# Recognizing a mixed polar and nonpolar surface on ComFB

A protein surface that mixes nonpolar groups with charges poses a problem for any binder. Covering the nonpolar groups releases water, but each charged or polar group buried alongside them needs a new partner. The competence protein ComFB from Zhongshania presents such a surface, approached here with an 88-residue helical minibinder.

Target sequence, possibly a single domain of the protein: MLISDRITNFSEILLEDAIAKRQLEKSMSEEHLQDVICLTLNQLRPQYVKSTMDMRINLSPEEYQSALRGIDTALEKAISIVKSGRREAMRD

Starting binder: SIEAAIELIEGLLAWLERNASKMTLKEIEYVLAQIPKKLVKLKKKVEKAEEGEEEGLTEEEIEKYKKITEELVEQYKRAYKRLIKRAQ

Co-folded model of the target and the binder:
């Protein structure tokens, strides 16, 4: 049984939105993008849902905005870490 | 707030564009049916702000939001036409 077939971390879905909006796939290497994704998600509280579509539809504007702001803050921190070359310090 | 409603609708439209190829027609129809409801709510928020000073918005900001709302309506119409009419 694969848990990922049954539920999804909605924070991952919102991070996909932020990455697409910033076009990060165009501005950094795959290796750096993976580091940024890991560092960002590890700062975030997971939000497991059964349907990401239903969650998107049912979020209020204010809930969506607040979640995006949290994602953006974590993402900016992660990008700064990768740009500075400090990724290894986060592992330890 | 008006900005939050705009972000929500923009996010839904952008997400639909990225994911429609992986969605069933039924799922696309479901999402497309919800967006007009959110656009109506956004229009009402902008109308209330224009009628009063409760939002603390300038006339310039209100006009900006009206233009963005119209643009979102047009984006929705294009998405509907592309995803429902042309796919069928």

The binder's first two helices lay against the target's Met53, Ile57, Pro61 and Tyr64, among the charged Asp54, Arg56 and Glu62. All structures and binding outcomes described here were computed, and none was measured. A script chose the edits, and each variant was compared with the reference, the best design up to that point. Edited positions always belong to the binder.

## Helix 1 and the target's loop

The variant combining E7D and L8N left predicted binding essentially unchanged and was not retained. The shorter Asp7 lost the hydrogen bond from Glu7 to the target's Gln65. Asn8 kept leucine's contacts with the target's Pro61 and Tyr64 and added hydrogen bonding to Arg56, so the two edits may have offset each other.

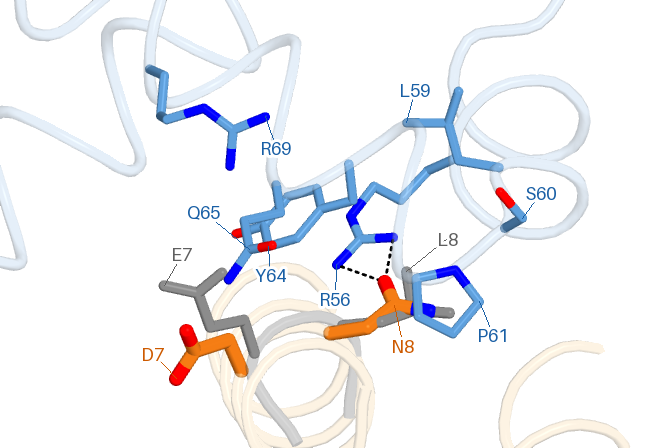
E7D and L8N near the target's Arg56, Pro61, Tyr64 and Gln65, with old side chains in gray, new ones in orange and target residues in blue. Here and below, any dashes link polar atoms that lie close in one sampled model; the text goes by what most predictions agree on, which may be fewer bonds.

K38F, in helix 2, gave a predicted loss. Lys38 had rested against the target's Ile57 and donated a hydrogen bond to its backbone. Phenylalanine has no side-chain donor, and its ring only grazed that residue.

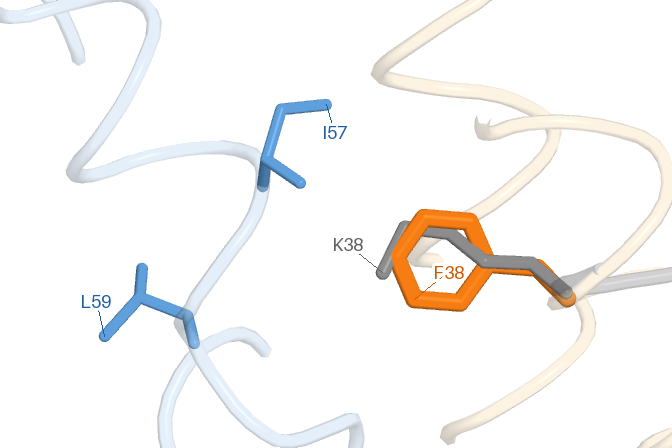
K38F beside the target's Ile57 and Leu59.

## Around Met53 and Ile57

W15Q was strongly disfavored by the calculation. In helix 1, Trp15 had covered the target's Met53 and Arg56. Glutamine hydrogen-bonded to Thr52 and Arg56 and still touched Met53, but the binder shifted, and its first residues lost contacts with the target's Pro61, Glu62 and Gln65. The broad indole ring probably helped seat the whole helix.

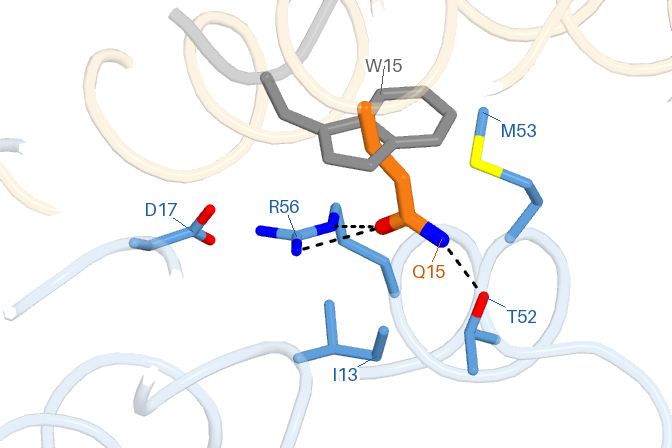
W15Q with the target's Thr52, Met53 and Arg56.

K45H made no appreciable difference to the prediction, and the reference stayed as it was. Neither side chain at this helix 2 position made a lasting contact with the target.

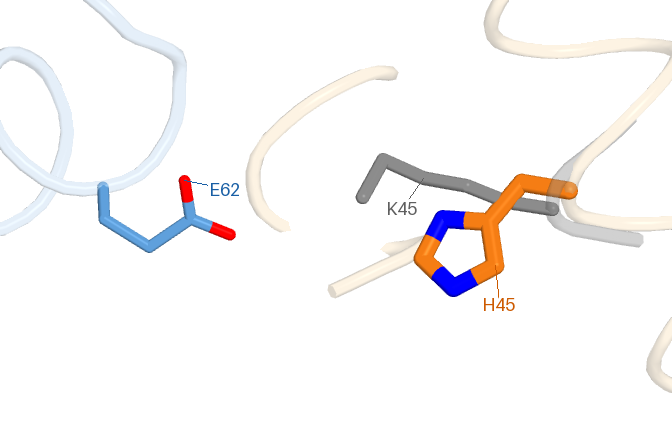
K45H and the target's Glu62.

With L12F and Y30K together, the binder was more likely to bind, by the model, and this variant became the reference. Leu12 had touched the target's Ile57, whereas the larger Phe12 reached Arg56 as well. In helix 2, Lys30 gave up tyrosine's contact with Met53, kept the one with Ile57 and formed a salt bridge to Asp54. Lysine suits such a boundary, with methylene groups for the nonpolar neighbor and a charged tip for the acid. Either edit could have supplied the gain.

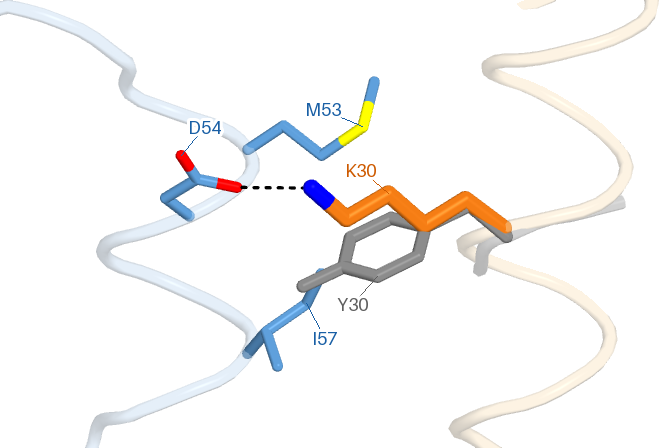
Y30K among the target's Met53, Asp54 and Ile57.

## Along the paired helices

A5R with Q34N produced a predicted gain, and both edits were carried forward. Arg5 met the target's Pro61 and Asn34 met Ile57, just as their predecessors had, so these contacts do not explain the result. Elsewhere, the backbone of the binder's Gly11 gained a hydrogen bond to the target's Arg56, Trp15 reached Thr52, and Arg18 left Ala20. Helix 1 may have settled a little differently.

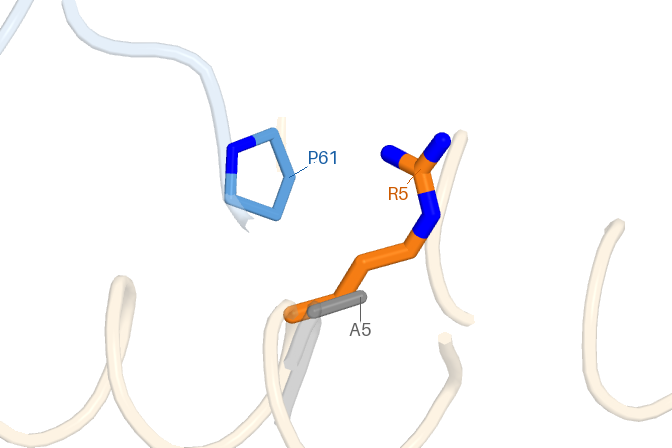
A5R against the target's Pro61.

L8K caused a large predicted loss. Leu8 had nestled against the target's Pro61 and Tyr64, but with lysine the model could not place the binder reliably. A plausible cause is the cost of burying a positive charge in this nonpolar spot, near the target's Arg56.

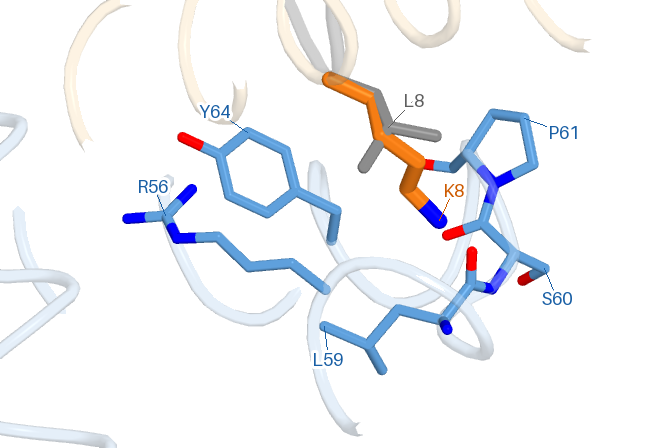
L8K laid onto the earlier design's pose, with the target's Arg56, Pro61 and Tyr64.

The variant carrying E7Q and K38E was much less likely to bind, by the model. Gln7 preserved the hydrogen bond to the target's Gln65, though not the contact Glu7 now made with Tyr64. Glu38, whose carboxylate cannot donate to a backbone carbonyl, lost hold of Ile57. This echoed K38F, although the two edits were not separated.

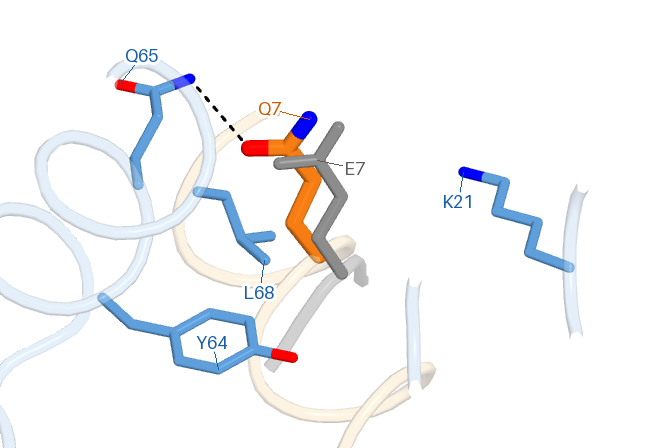
E7Q near the target's Lys21, Tyr64 and Gln65.

## The Arg56 patch and the Pro61 edge

The reversion F12L was disfavored by the calculation. Phe12 had spanned the target's Arg56 and Ile57, while leucine now touched only Arg56. The Gly11 hydrogen bond and the contact between Trp15 and the target's Thr52 also disappeared. Made alone, this edit showed that phenylalanine contributed in its own right, probably by filling more space.

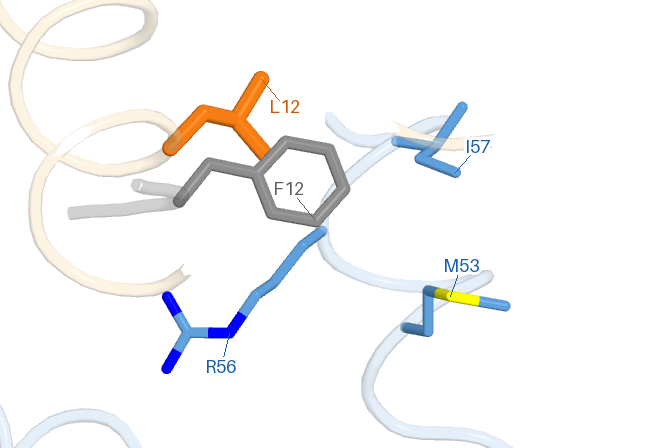
F12L beside the target's Met53, Arg56 and Ile57.

A4G led to a predicted loss. The methyl group of Ala4 had fitted against the target's Pro61 and Gln65, which glycine hardly reached. The binder's Ser1 gained a hydrogen bond to Gln65, but this apparently did not compensate. Glycine may also have loosened the start of the helix.

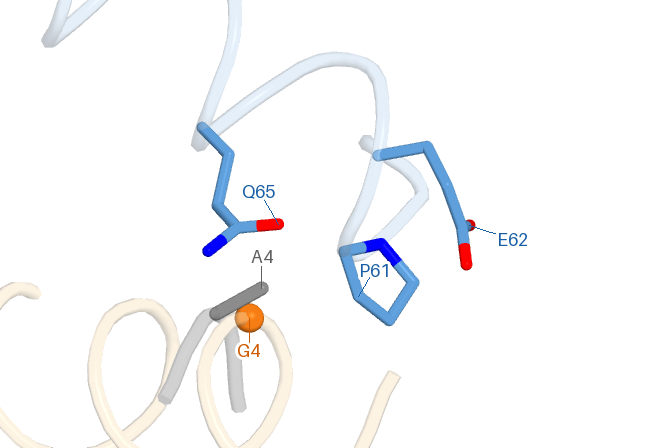
A4G with the target's Pro61, Glu62 and Gln65.

W15Q, applied to the current reference, was disfavored by the calculation, though less severely than before. Glutamine again hydrogen-bonded to the target's Thr52 and Arg56, and it touched Ile13 and Met53. Around Met53, the binder's Phe12 and Met23 made contact while Glu27 and Lys30 lost it. In both backgrounds, added hydrogen bonds seemed a poor exchange for the aromatic surface.

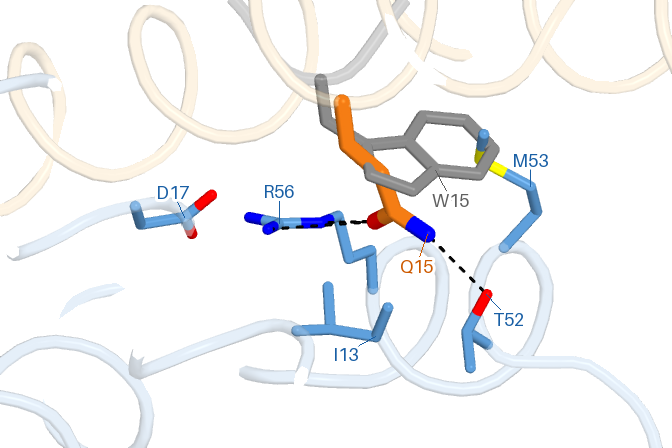
W15Q among the target's Ile13, Thr52, Met53 and Arg56.

For A4Y the prediction held level, and alanine was kept. Tyrosine maintained the contacts with the target's Pro61 and Gln65, touched Glu62 and hydrogen-bonded to Arg69. Meanwhile the binder's Ser1 and Glu7 lost their hydrogen bonds to Glu62 and Gln65. There was room for a ring, but its new contacts appeared merely to replace old ones.

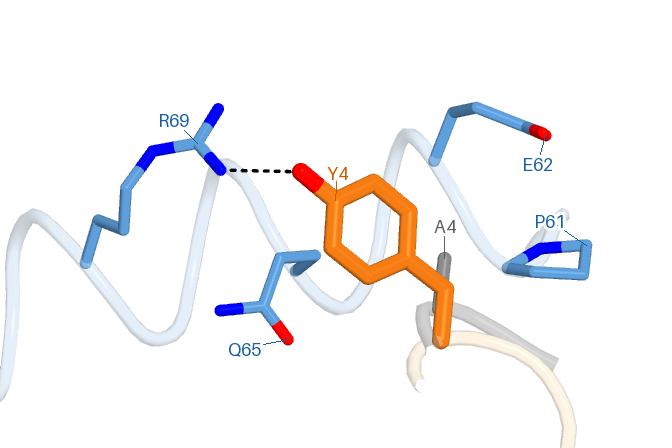
A4Y with the target's Pro61, Glu62, Gln65 and Arg69.

## The nonpolar patches and their borders

A large predicted loss followed L8D with K30L. Asp8 formed a salt bridge with the target's Arg56 but lost Tyr64, and Gly11 no longer bonded to Arg56. Leu30 still covered the target's Met53 and Ile57 but could not pair with Asp54. Either edit could be responsible. Since neutral asparagine had been tolerated at position 8 and lysine had not, a charge of either sign may be costly there.

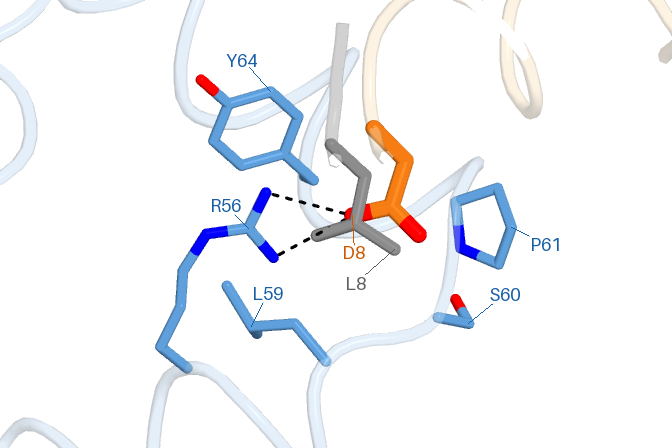
L8D near the target's Arg56, Pro61 and Tyr64.

R5A together with E27M made the binder less likely to bind, by the model. Ala5 still met the target's Pro61, and Met27, in helix 2, met Met53 as glutamate had. The Gly11 hydrogen bond and Trp15's contact with the target's Thr52, both of which had arrived with A5R and Q34N, vanished. This hints at an indirect role for Arg5, though E27M clouds the comparison.

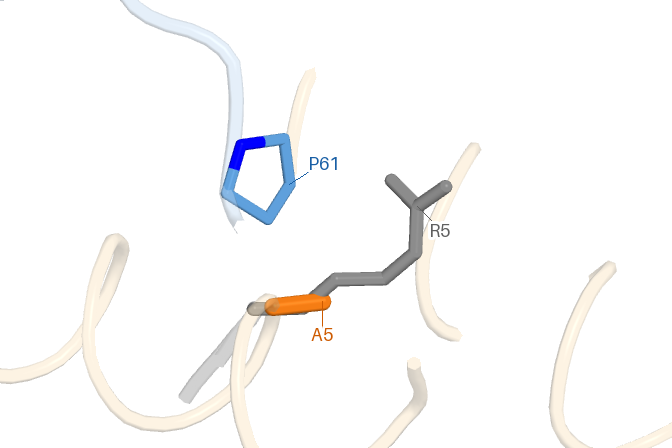
R5A against the target's Pro61.

A4Q with K81R brought neither a predicted gain nor a loss, and was set aside. Gln4 kept alanine's contacts, reached the target's Glu62 and hydrogen-bonded to Gln65, while Ser1 lost its bond to Glu62. Position 81, in helix 3, stayed clear of the target. As with tyrosine, extra length at position 4 offered no net benefit.

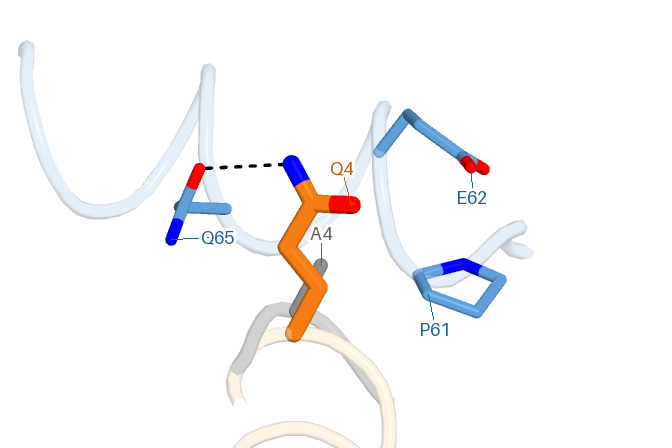
A4Q beside the target's Pro61, Glu62 and Gln65.

## The backbone of helix 1

The calculation strongly disfavored S1R combined with G11V. Ser1 and Gly11 had made backbone hydrogen bonds to the target's Glu62 and Arg56, respectively, and the variant yielded no trustworthy binding arrangement. Branched valine could crowd the close approach that glycine allows, but an effect of Arg1 cannot be excluded.

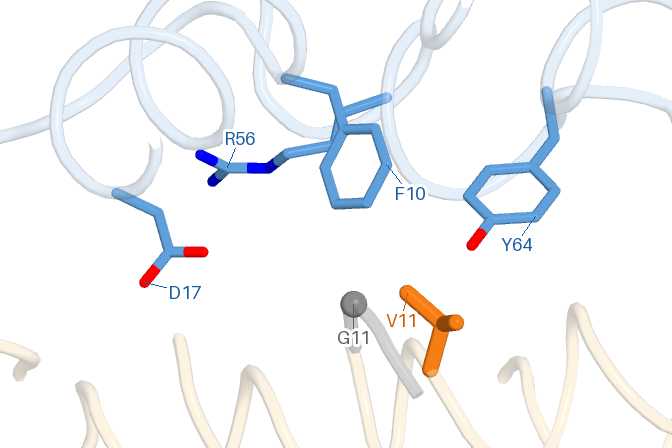
G11V with the target's Phe10, Asp17, Arg56 and Tyr64.

A14G was favored by the calculation and became the reference. Neither residue made a persistent contact with the target, so the contacts leave this gain unexplained. Glycine usually destabilizes a helix, which makes the result hard to generalize.

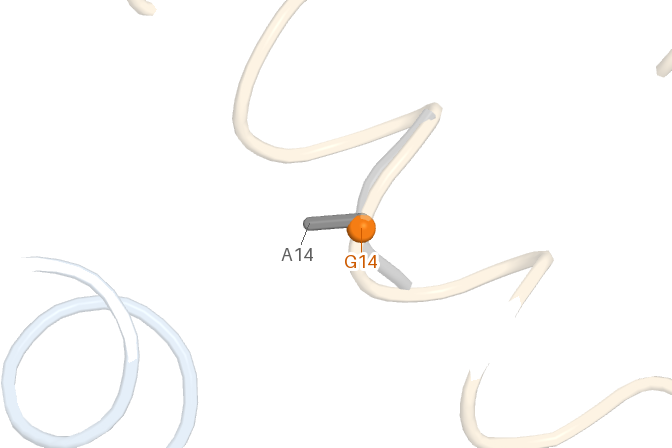
A14G, with no target residue close enough to be drawn.

## Where helix 2 meets Asp54 and Ile57

Pairing L8K with K30M resulted in a large predicted loss. The model found no dependable placement for the binder. Methionine could not reproduce Lys30's salt bridge to the target's Asp54, but L8K alone had been similarly disruptive, so little can be concluded about position 30.

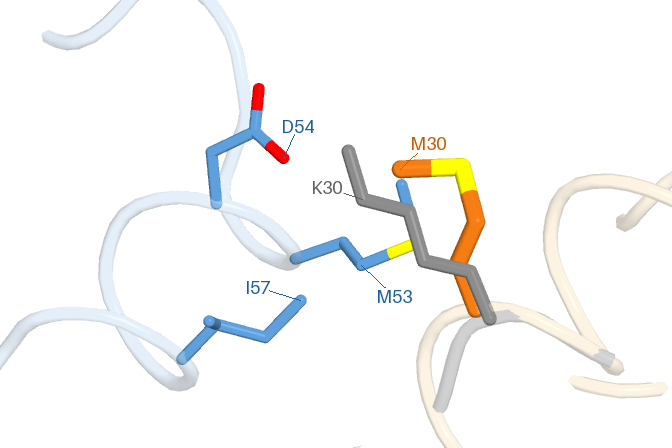
K30M laid onto the earlier design's pose, with the target's Met53, Asp54 and Ile57.

K38F, made on the current reference, left the binder far less likely to bind, by the model. The hydrogen bond to the target's Ile57 backbone was lost, and the binder moved, bringing Phe38 against Tyr64. Every replacement tried here had removed that bond, suggesting that it helped hold helix 2 in place.

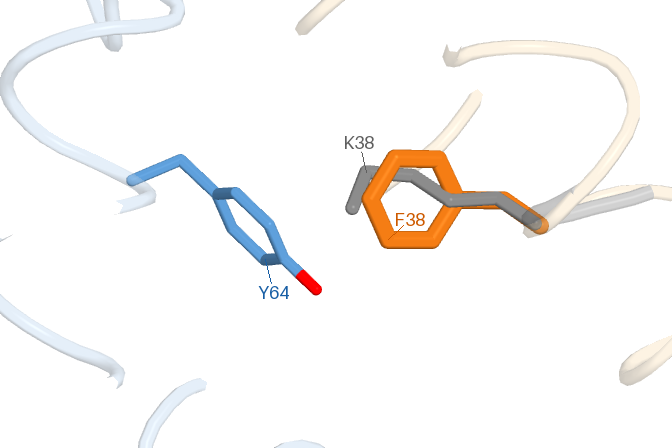
K38F with the target's Tyr64, the old binder laid onto the new pose.

## What the site asks of a binder

The best design overall carried A5R, L12F, A14G, Y30K and Q34N. It showed a large predicted gain over the start, with a confidently modelled interface.

Final binder: SIEARIELIEGFLGWLERNASKMTLKEIEKVLANIPKKLVKLKKKVEKAEEGEEEGLTEEEIEKYKKITEELVEQYKRAYKRLIKRAQ

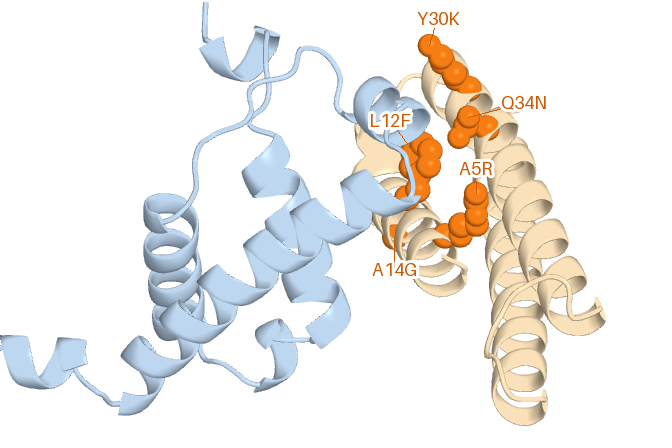
The final complex, with the target in pale blue, the binder in pale orange and side chains that differ from the start as orange spheres.

The predictions favor a neutral, largely nonpolar face on helix 1: Leu8 against the target's Pro61 and Tyr64, Phe12 across Arg56 and Ile57, and Trp15 over Thr52, Met53 and Arg56. Position 4 benefits from a side chain, though alanine suffices. On helix 2, they favor Lys38 as a donor to the target's Ile57 backbone. Lys30 opposite Asp54, Gly11 beside Arg56, Arg5 and Asn34 belong to the favored arrangement but were only tested alongside other edits, while Gly14 helped for unclear reasons.

The calculations argue against lysine, and possibly any charge, at position 8, against shrinking the aromatic residues at 12 and 15, and against removing the donor at 38. They favor covering the nonpolar patches closely and pairing polar groups at the margins, since new hydrogen bonds or salt bridges did not by themselves improve predicted binding.